Engineer: The site's most distinctive residue is a phenylalanine on a helix. The target is a Dickeya acyl carrier protein, possibly one domain of it: MMSINHVETQILHHWRDIMKNAELNAMDSFLTQGGNSLHLIKLAALLSKTLDQHVSPGEIFAAGSVRHLAQHLMEKAQ

The starting antibody Fv is: VH: QVQLVQSGAEVKKPGASVKVSCKASGYTSDDYLMNWVRQATGQGLEWMGGMVVRVDYAGYAQKFQGRVTMTTNTAISTAYMELSSLRSEDTAVYYCVRGEIDDDSSGDEGDSAPWGQGTLVTVSS VL: QSVLTQPPSASGTPGQRVTISCSGSSSIRFIPGLSWYQQLPGTAPKLLIYSDNKRASGVPDRFSGSKSGTSASLAIGGLQSEDEADYYCAAILFGGSDIYVFGGGTRLTVL

Predicted complex (target, then binder):
């Protein structure tokens, strides 16, 4: 059973790895932290595999941060 | 400096498939988006799809969904685009293009977006 | 019928400044990284501008780019005869199944 905290932790883990920056936190904006379209595509691909649900780069862009994306994905799963 | 060298021109009959290769040299990273773009004579550029090599992800333009497959062989730094069920309107020059999207591993790699030399595919009966 | 709209043609005389526009519909969301490409007759396109307003390596500073909202512009100052080419904007768009799109292109004639 996935909780919003588990989902957020998974997203943040992948994002930190993709950006090579362990200092990122859940409220940091994907765009203002130097994220580009390749980074969003990689995150989408990794999350789709690890969360066993489709995650698109557009959803990541629209959410803007790890925390907002976690909220969105939990609402979507309902 | 990254250079993209594509396979040679092809002549195909309607209904056949074509597979164009794109060999990259001078890479500093295998972490990039490879795009495929085509251009019919006298027409504009048309994005067909792209593949992120590192995560084996491919996204295809809706127009080509179901007819195009993009793959890579990382051991020889080569990307491939295969287009099936060819029609005369598929006659075009096909380009591979490294995306301007940068992972910033050694500087601003986004200021260089090399294109392959193009591969003419002619579909005629 | 590209989702990125460019004028089909533009013209100028040597020494003039020309601008080429690129606009998306309100339903399309740009990701930072809008690019401009130049295609000289008979050649593959080459990158002029990336990340909205940064010049690619080797591109003269008379080429500049800007973006605001859903609209972007390529400016070419001090127009030269060798600038006669087709110009394309391109962007990462999230609002359909396509990830990357090109504008329809603008043919620049130098008179």
């Amino acid at each position: 059973m996935m909780s919003i905290n588990h989902v957020e932790t998974q997203i943040l883990h992948h994002w930190r790895d993709i950006m090579k920056n362990a200092e990122l936190n859940a409220m940091d904006s994907f765009l203002t932290q130097g994220g580009n379209s390749l980074h969003l595509i990689k995150l989408a691909a990794l999350l789709s595999k690890t969360l066993d649900q489709h995650v698109s780069p557009g959803e990541i862009f629209a959410a803007g941060s790890v925390r907002h994306l976690a909220q969105h994905l939990m609402e979507k799963a309902q | 400096q990254v250079q993209l060298v594509q396979s040679g021109a092809e002549v195909k009959k309607p209904g056949a498939s074509v597979k164009v290769s794109c060999k990259a040299s001078g890479y500093t990273s295998d972490d990039y988006l490879m795009n495929w773009v085509r251009q019919a004579t006298g027409q504009g550029l048309e994005w067909m799809g792209g593949m992120v090599v590192r995560v084996d992800y491919a996204g295809y333009a809706q127009k080509f969904q179901g007819r195009v497959t993009m793959t890579t062989n990382t051991a020889i730094s080569t990307a491939y685009m295969e287009l099936s069920s060819l029609r005369s309107e598929d006659t075009a020059v096909y380009y591979c293009v490294r995306g301007e999207i940068d992972d910033d591993s050694s500087g601003d790699e986004g200021d260089s977006a090399p294109w392959g030399q193009g591969t003419l595919v002619t579909v005629s009966s | 019928q590209s989702v990125l709209t460019q004028p089909p043609s533009a013209s100028g005389t040597p020494g003039q400044r020309v601008t080429i526009s690129c606009s998306g519909s309100s339903s399309i969301r740009f990701i930072p990284g809008l690019s401009w490409y130049q295609q000289l007759p008979g050649t593959a396109p080459k990158l002029l501008i990336y990340s909205d307003n940064k010049r690619a390596s080797g591109v003269p500073d008379r080429f500049s780019g800007s973006k605001s909202g859903t609209s972007a512009s390529l400016a070419i100052g001090g127009l030269q005869s060798e600038d006669e080419a087709d110009y394309y904007c391109a962007a990462i768009l999230f609002g359909g199944s396509d990830i990357y799109v090109f504008g329809g292109g603008t043919r620049l004639t130098v008179l």

Analyst: That is target Phe61, numbering sequentially along each chain, and light Ile31 starts against it. Antibody residues are labelled heavy or light; all others are the target's. Every structure and outcome here is computed rather than measured.

Engineer: I only have budget for variants that improve binding. Does replacing heavy Tyr57, which rests on Ala45, with Glu qualify?

Analyst: It doesn't; predicted binding falls, and no reliable pose emerges. A charged side chain probably cannot cover that small nonpolar residue as a ring does.

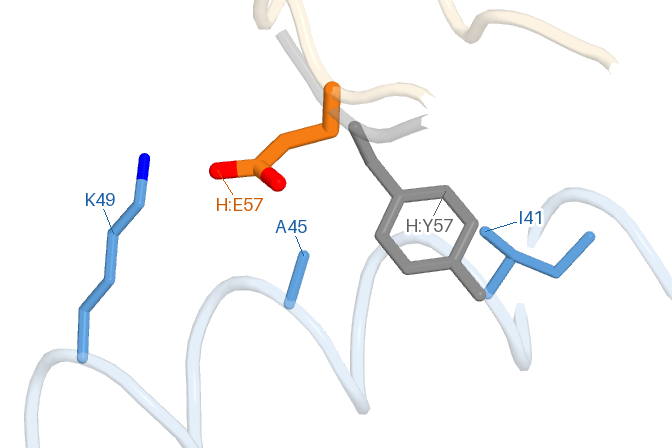
Heavy Tyr57 to Glu, overlaid on the earlier pose, with the old side chain gray, the new orange, and target Ile41, Ala45 and Lys49 blue. These views use one predicted model apiece and draw its polar contacts as dashes; some don't hold up in repeat predictions, and the text doesn't count them.

Engineer: Heavy Ile101 contacts Leu38, and light Ile92 contacts Ser37. Would changing them to Ala and Val, respectively, loosen the grip?

Analyst: No, the predicted grip is about the same. Light Val92 still meets Ser37. Heavy Ala101 lets go, but heavy Glu100 reaches Leu38 and heavy Asp102 pairs with Lys42, perhaps compensating. We keep the starting design.

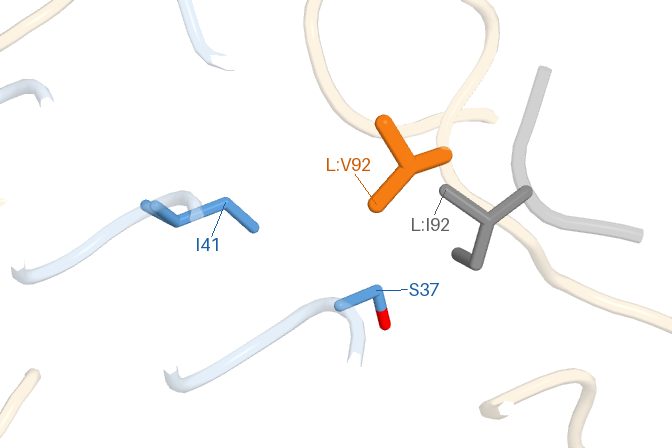
Light Ile92 to Val, with target Ser37 and Ile41.

Engineer: Is heavy Val55 to Gly with light Phe94 to Met likely to be harmful? The valine touches Ala45, the phenylalanine Pro57 and Gly58.

Analyst: Yes, predicted binding drops, and the pose is uncertain. Both replacements give up nonpolar surface, so either could be responsible.

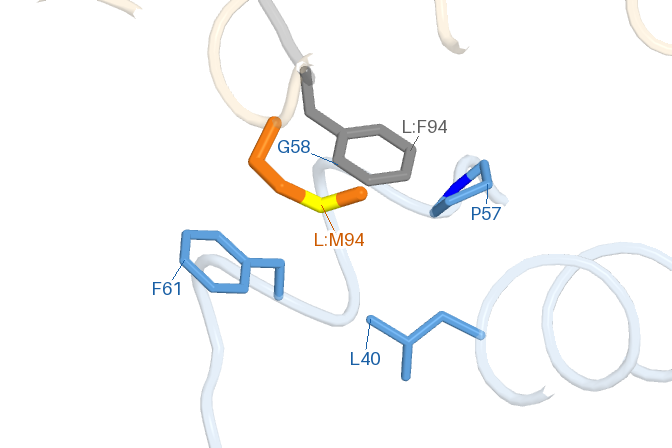
Light Phe94 to Met, with target Leu40, Pro57, Gly58 and Phe61.

Engineer: Light Ser97, in CDR-L3, has no stable contact. Does Asp there earn a place in the budget?

Analyst: It does; predicted binding rises, making this the current lead. The aspartate hydrogen-bonds to His54, and light Gly96 forms a backbone hydrogen bond with Gly58. These plausibly steady the loop, despite lost packing on Lys42.

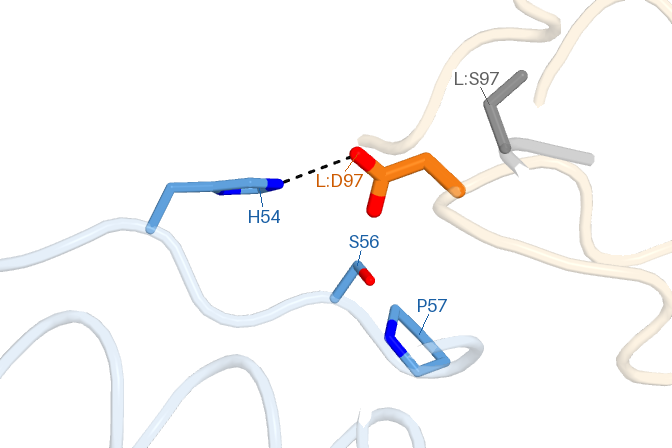
Light Ser97 to Asp, old binder overlaid on the new pose, with target His54, Ser56 and Pro57.

Engineer: Would light Asp97 to Met with light Ile99 to Trp lose grip? The aspartate holds His54, and the isoleucine lies against Ile41.

Analyst: No, the modelled grip tightens, and this becomes the current lead. Light Met97 has no stable contact, but light Trp99 spans Ile41 and Pro57, nonpolar partners suited to its broad ring. The pose shifts, bringing heavy Tyr57 onto Ala44 and Ser48.

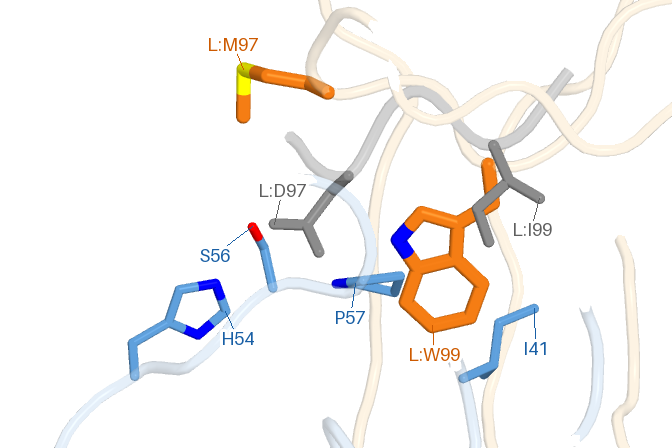
Light Ile99 to Trp and light Asp97 to Met, with target Ile41, His54, Ser56 and Pro57.

Engineer: Is returning that unengaged light Met97 to Asp likely to hurt?

Analyst: No, it is predicted to be neutral, so Met stays. The aspartate does not recover His54 in this pose, which points to the tryptophan as the source of the previous gain.

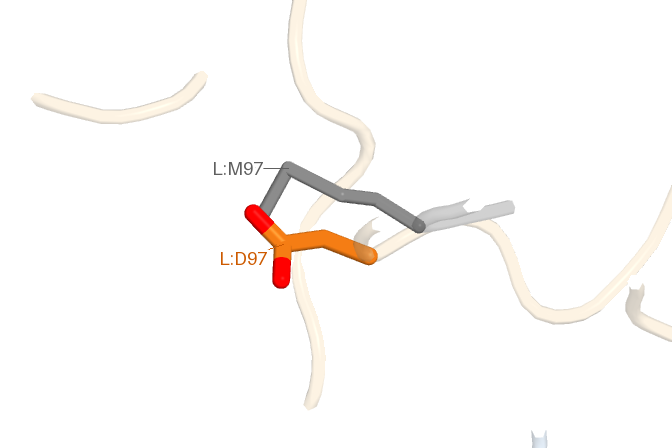
Light Met97 to Asp, with no target residue close enough to draw.

Engineer: Take heavy Leu33 to Met, heavy Tyr57 to Gly and light Phe94 to Trp. The leucine contacts Ile41 and the phenylalanine Phe61. The tyrosine covers Ala44, Ala45, Ser48 and His54, and hydrogen-bonds to target Val55's backbone. Does this qualify?

Analyst: It doesn't; predicted binding declines, and the antibody docks differently. Heavy Met33 moves to Leu38, heavy Gly57 only grazes Ile41, and light Trp94 lands on Met19 and Gln33 through Gly35. Losing the tyrosine is a plausible cause, though not isolated here.

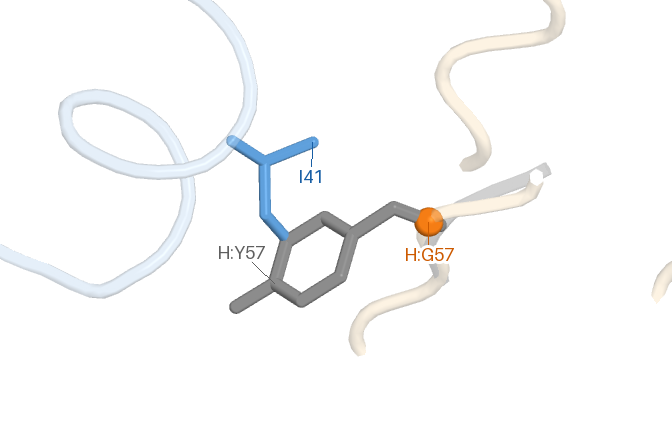
Heavy Tyr57 to Gly, old binder overlaid on the new pose, with target Ile41.

Engineer: Would the grip loosen if light Phe94, against Phe61, became Leu?

Analyst: No, the computed grip holds about level. Leucine keeps Phe61 and adds Ser37, so a medium nonpolar side chain apparently suffices. The current lead stands.

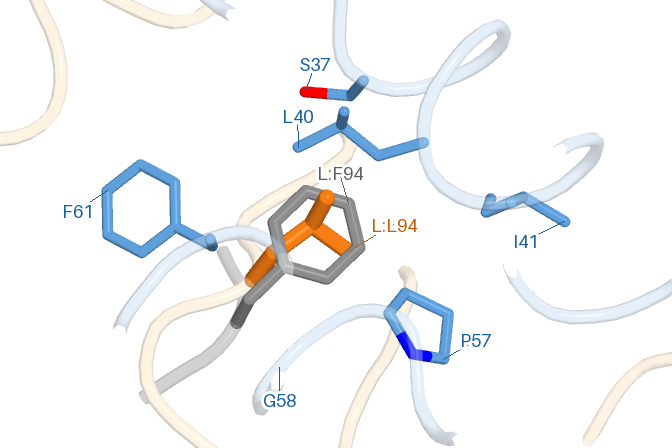
Light Phe94 to Leu, with target Ser37, Leu40, Ile41, Pro57, Gly58 and Phe61.

Engineer: In CDR-L1, light Ser27 just brushes Phe61, and light Phe30 brushes Leu31. Is making them Gln and Arg, respectively, likely to do harm?

Analyst: No, it looks neutral in the predictions. Neither new residue settles on the target, and such marginal contacts probably offered little to lose.

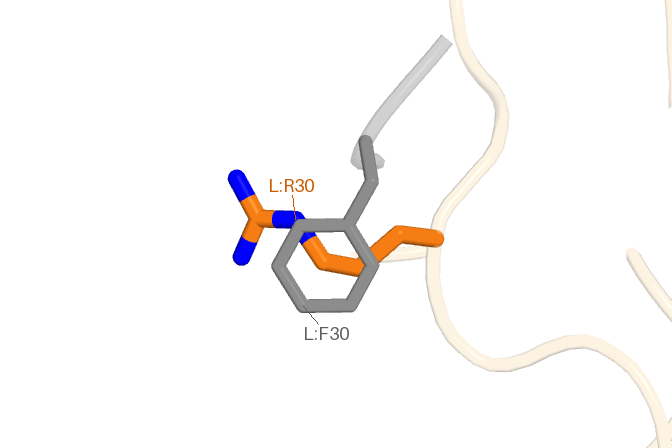
Light Phe30 to Arg, old binder overlaid on the new pose, with no target residue close enough to draw.

Engineer: Is heavy Tyr57 to Lys with light Trp99 to Ile worth funding? The tyrosine covers the Ala45 patch, the tryptophan Ile41 and Pro57.

Analyst: It isn't; predicted binding falls steeply, with no dependable pose. Two broad rings go at once, probably stripping much of the packing.

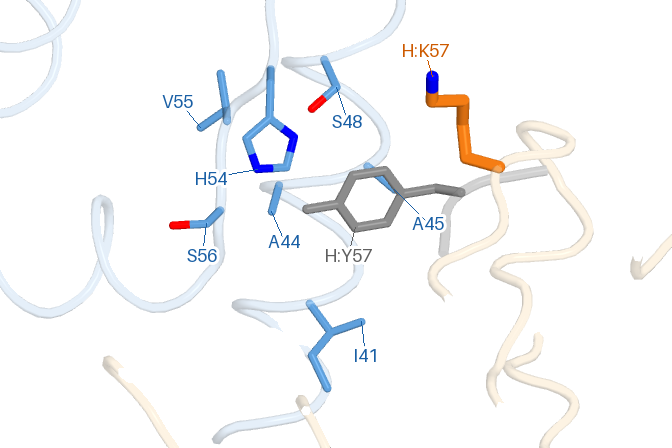
Heavy Tyr57 to Lys, with target residues including Ala44, Ala45, Ser48 and His54.

Engineer: Would light Phe30 to Tyr, at that faint Leu31 contact, cost any grip?

Analyst: No, the predicted grip hardly changes. The tyrosine only skims Phe61, and its hydroxyl seems to find no partner. We keep Phe.

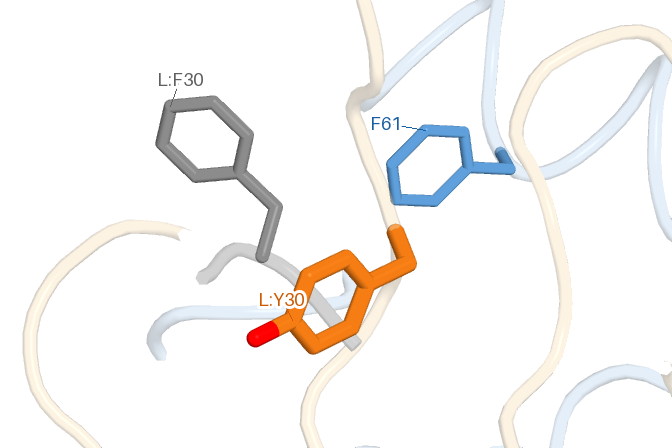
Light Phe30 to Tyr, old binder overlaid on the new pose, with target Phe61.

Engineer: Are heavy Asp31 to Gly, light Phe30 to Ala and light Trp99 to Phe likely to be harmful together? The aspartate now has no stable contact, the phenylalanine brushes Leu31, and the tryptophan spans Ile41 and Pro57.

Analyst: Yes, the predicted loss is large, and the pose is unresolved. A smaller ring may fail to bridge those two residues, or glycine may loosen CDR-H1.

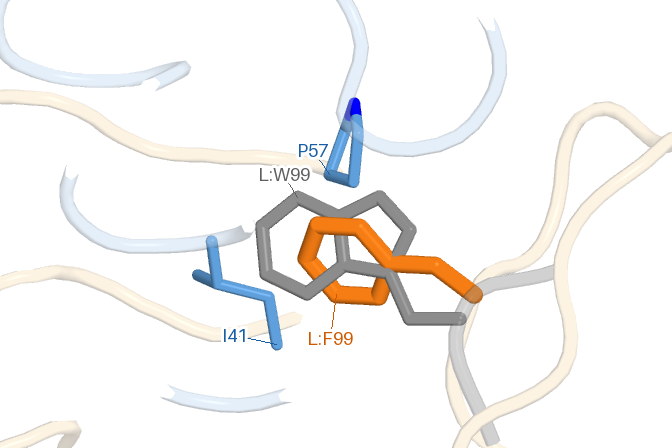
Light Trp99 to Phe, with target Ile41 and Pro57.

Engineer: Does light Phe30 to Ala alone, trimming the ring near Leu31, qualify?

Analyst: It doesn't; predicted binding is flat. Alanine makes only a glancing contact with Phe61. The previous loss therefore more likely involves the other two replacements.

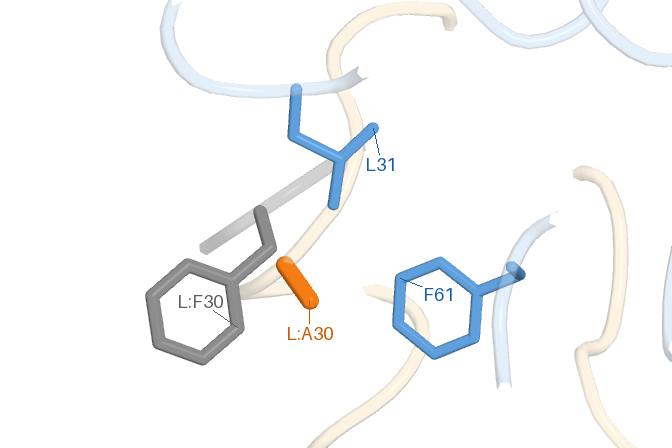
Light Phe30 to Ala, with target Leu31 and Phe61.

Engineer: Heavy Gly99, in CDR-H3, has no lasting contact. Would Glu there weaken the grip?

Analyst: No, the modelled grip strengthens, and this is now the current lead. The glutamate only grazes Leu38. Heavy Val55 gains Lys49, but it also does so in neutral variants, so the contacts don't explain the improvement.

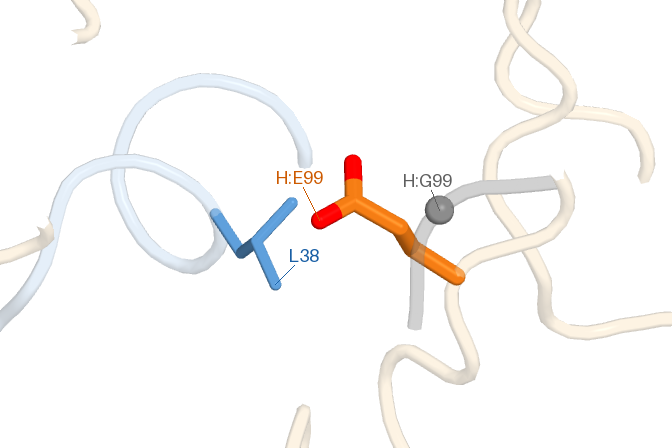
Heavy Gly99 to Glu, with target Leu38.

Engineer: Is heavy Tyr57 to Val with light Trp99 to Pro likely to be damaging? Their rings still cover the Ala45 patch and the Ile41–Pro57 pair, respectively.

Analyst: Yes, predicted binding drops sharply, leaving no trustworthy pose. Both newcomers are nonpolar, so size and shape probably matter too, and proline may distort the loop.

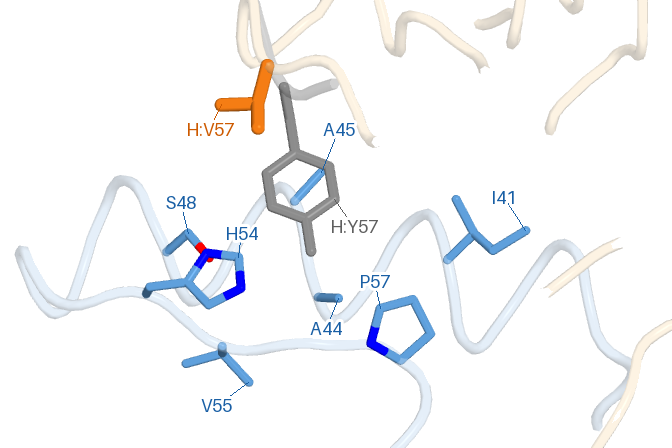
Heavy Tyr57 to Val, overlaid on the earlier pose, with target residues including Ala44, Ala45 and Ser48.

Engineer: Heavy Asp102 forms a salt bridge with Lys20. Does Glu there merit the budget?

Analyst: It doesn't; predicted binding stays about level. The glutamate loses the bridge and finds no steady substitute, suggesting that this charge pair contributes little.

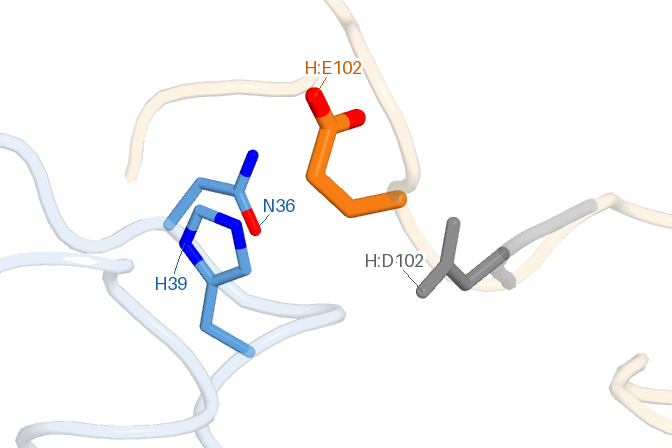
Heavy Asp102 to Glu, old binder overlaid on the new pose, with target Asn36 and His39.

Engineer: Would heavy Arg54 to Ile, heavy Asp102 to Gln and light Phe30 to Tyr lose grip? Of the old residues, only the aspartate holds a contact, with Lys20.

Analyst: No, the predicted grip tightens, and all three carry forward. Each sits at the fringe: heavy Ile54 by Lys42, heavy Gln102 by Ile18 and Lys20, light Tyr30 by Phe61. The pose shifts, with heavy Leu33 gaining Ile41 and heavy Val55 gaining Leu46 and a backbone hydrogen bond to Lys49. Removing a positive charge near Lys42 may help, but no replacement is isolated.

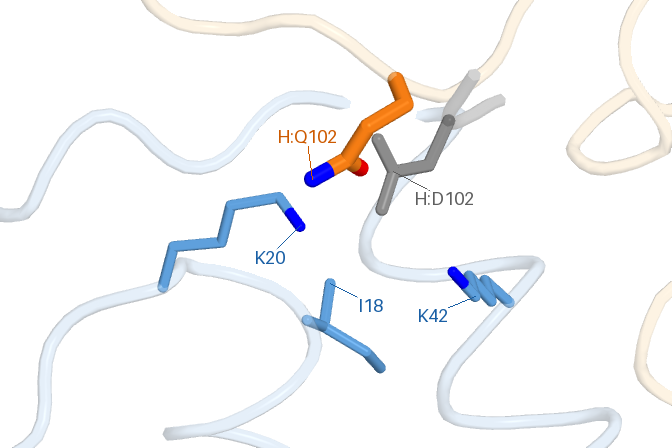
Heavy Asp102 to Gln, with target Ile18, Lys20 and Lys42.

Engineer: Which design is best overall?

Analyst: That last variant, predicted to bind far better than the start, with a confidently modelled interface. It carries heavy Ile54, Glu99 and Gln102, and light Tyr30, Met97 and Trp99: VH: QVQLVQSGAEVKKPGASVKVSCKASGYTSDDYLMNWVRQATGQGLEWMGGMVVIVDYAGYAQKFQGRVTMTTNTAISTAYMELSSLRSEDTAVYYCVREEIQDDSSGDEGDSAPWGQGTLVTVSS VL: QSVLTQPPSASGTPGQRVTISCSGSSSIRYIPGLSWYQQLPGTAPKLLIYSDNKRASGVPDRFSGSKSGTSASLAIGGLQSEDEADYYCAAILFGGMDWYVFGGGTRLTVL

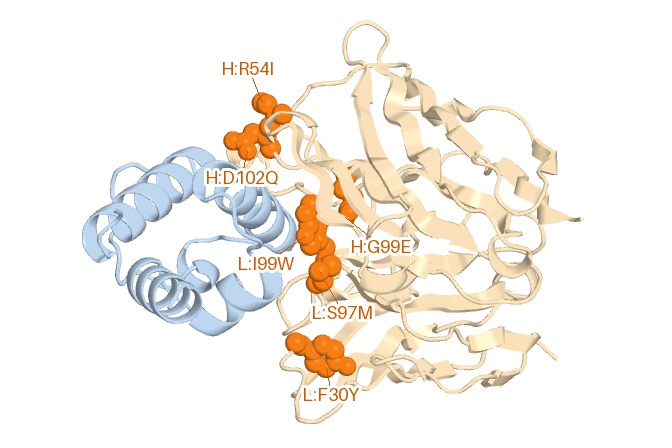
The final complex, target pale blue and binder pale orange, with changed side chains as orange spheres.

Engineer: What does this target want from a binder?

Analyst: The predictions favor two broad aromatics: light Trp99 across Ile41 and Pro57, and heavy Tyr57 along Ala45, Ser48 and Lys49. Nonpolar side chains support them, with heavy Leu33 and light Ile92 and Tyr100 on Ile41, heavy Val52 and Val55 on Ala45, and Phe or Leu at light 94 against Phe61.

Acidic residues suit the polar rim, where heavy Asp31 pairs with Lys42 and heavy Glu109 hydrogen-bonds to Asn36 and His39. Heavy Glu99 is favored for unclear reasons, while light 30 tolerates varied side chains.

Avoid small or charged residues at heavy 57, and avoid shrinking light Trp99. Every variant making either change is predicted to bind worse, although most alter other positions too.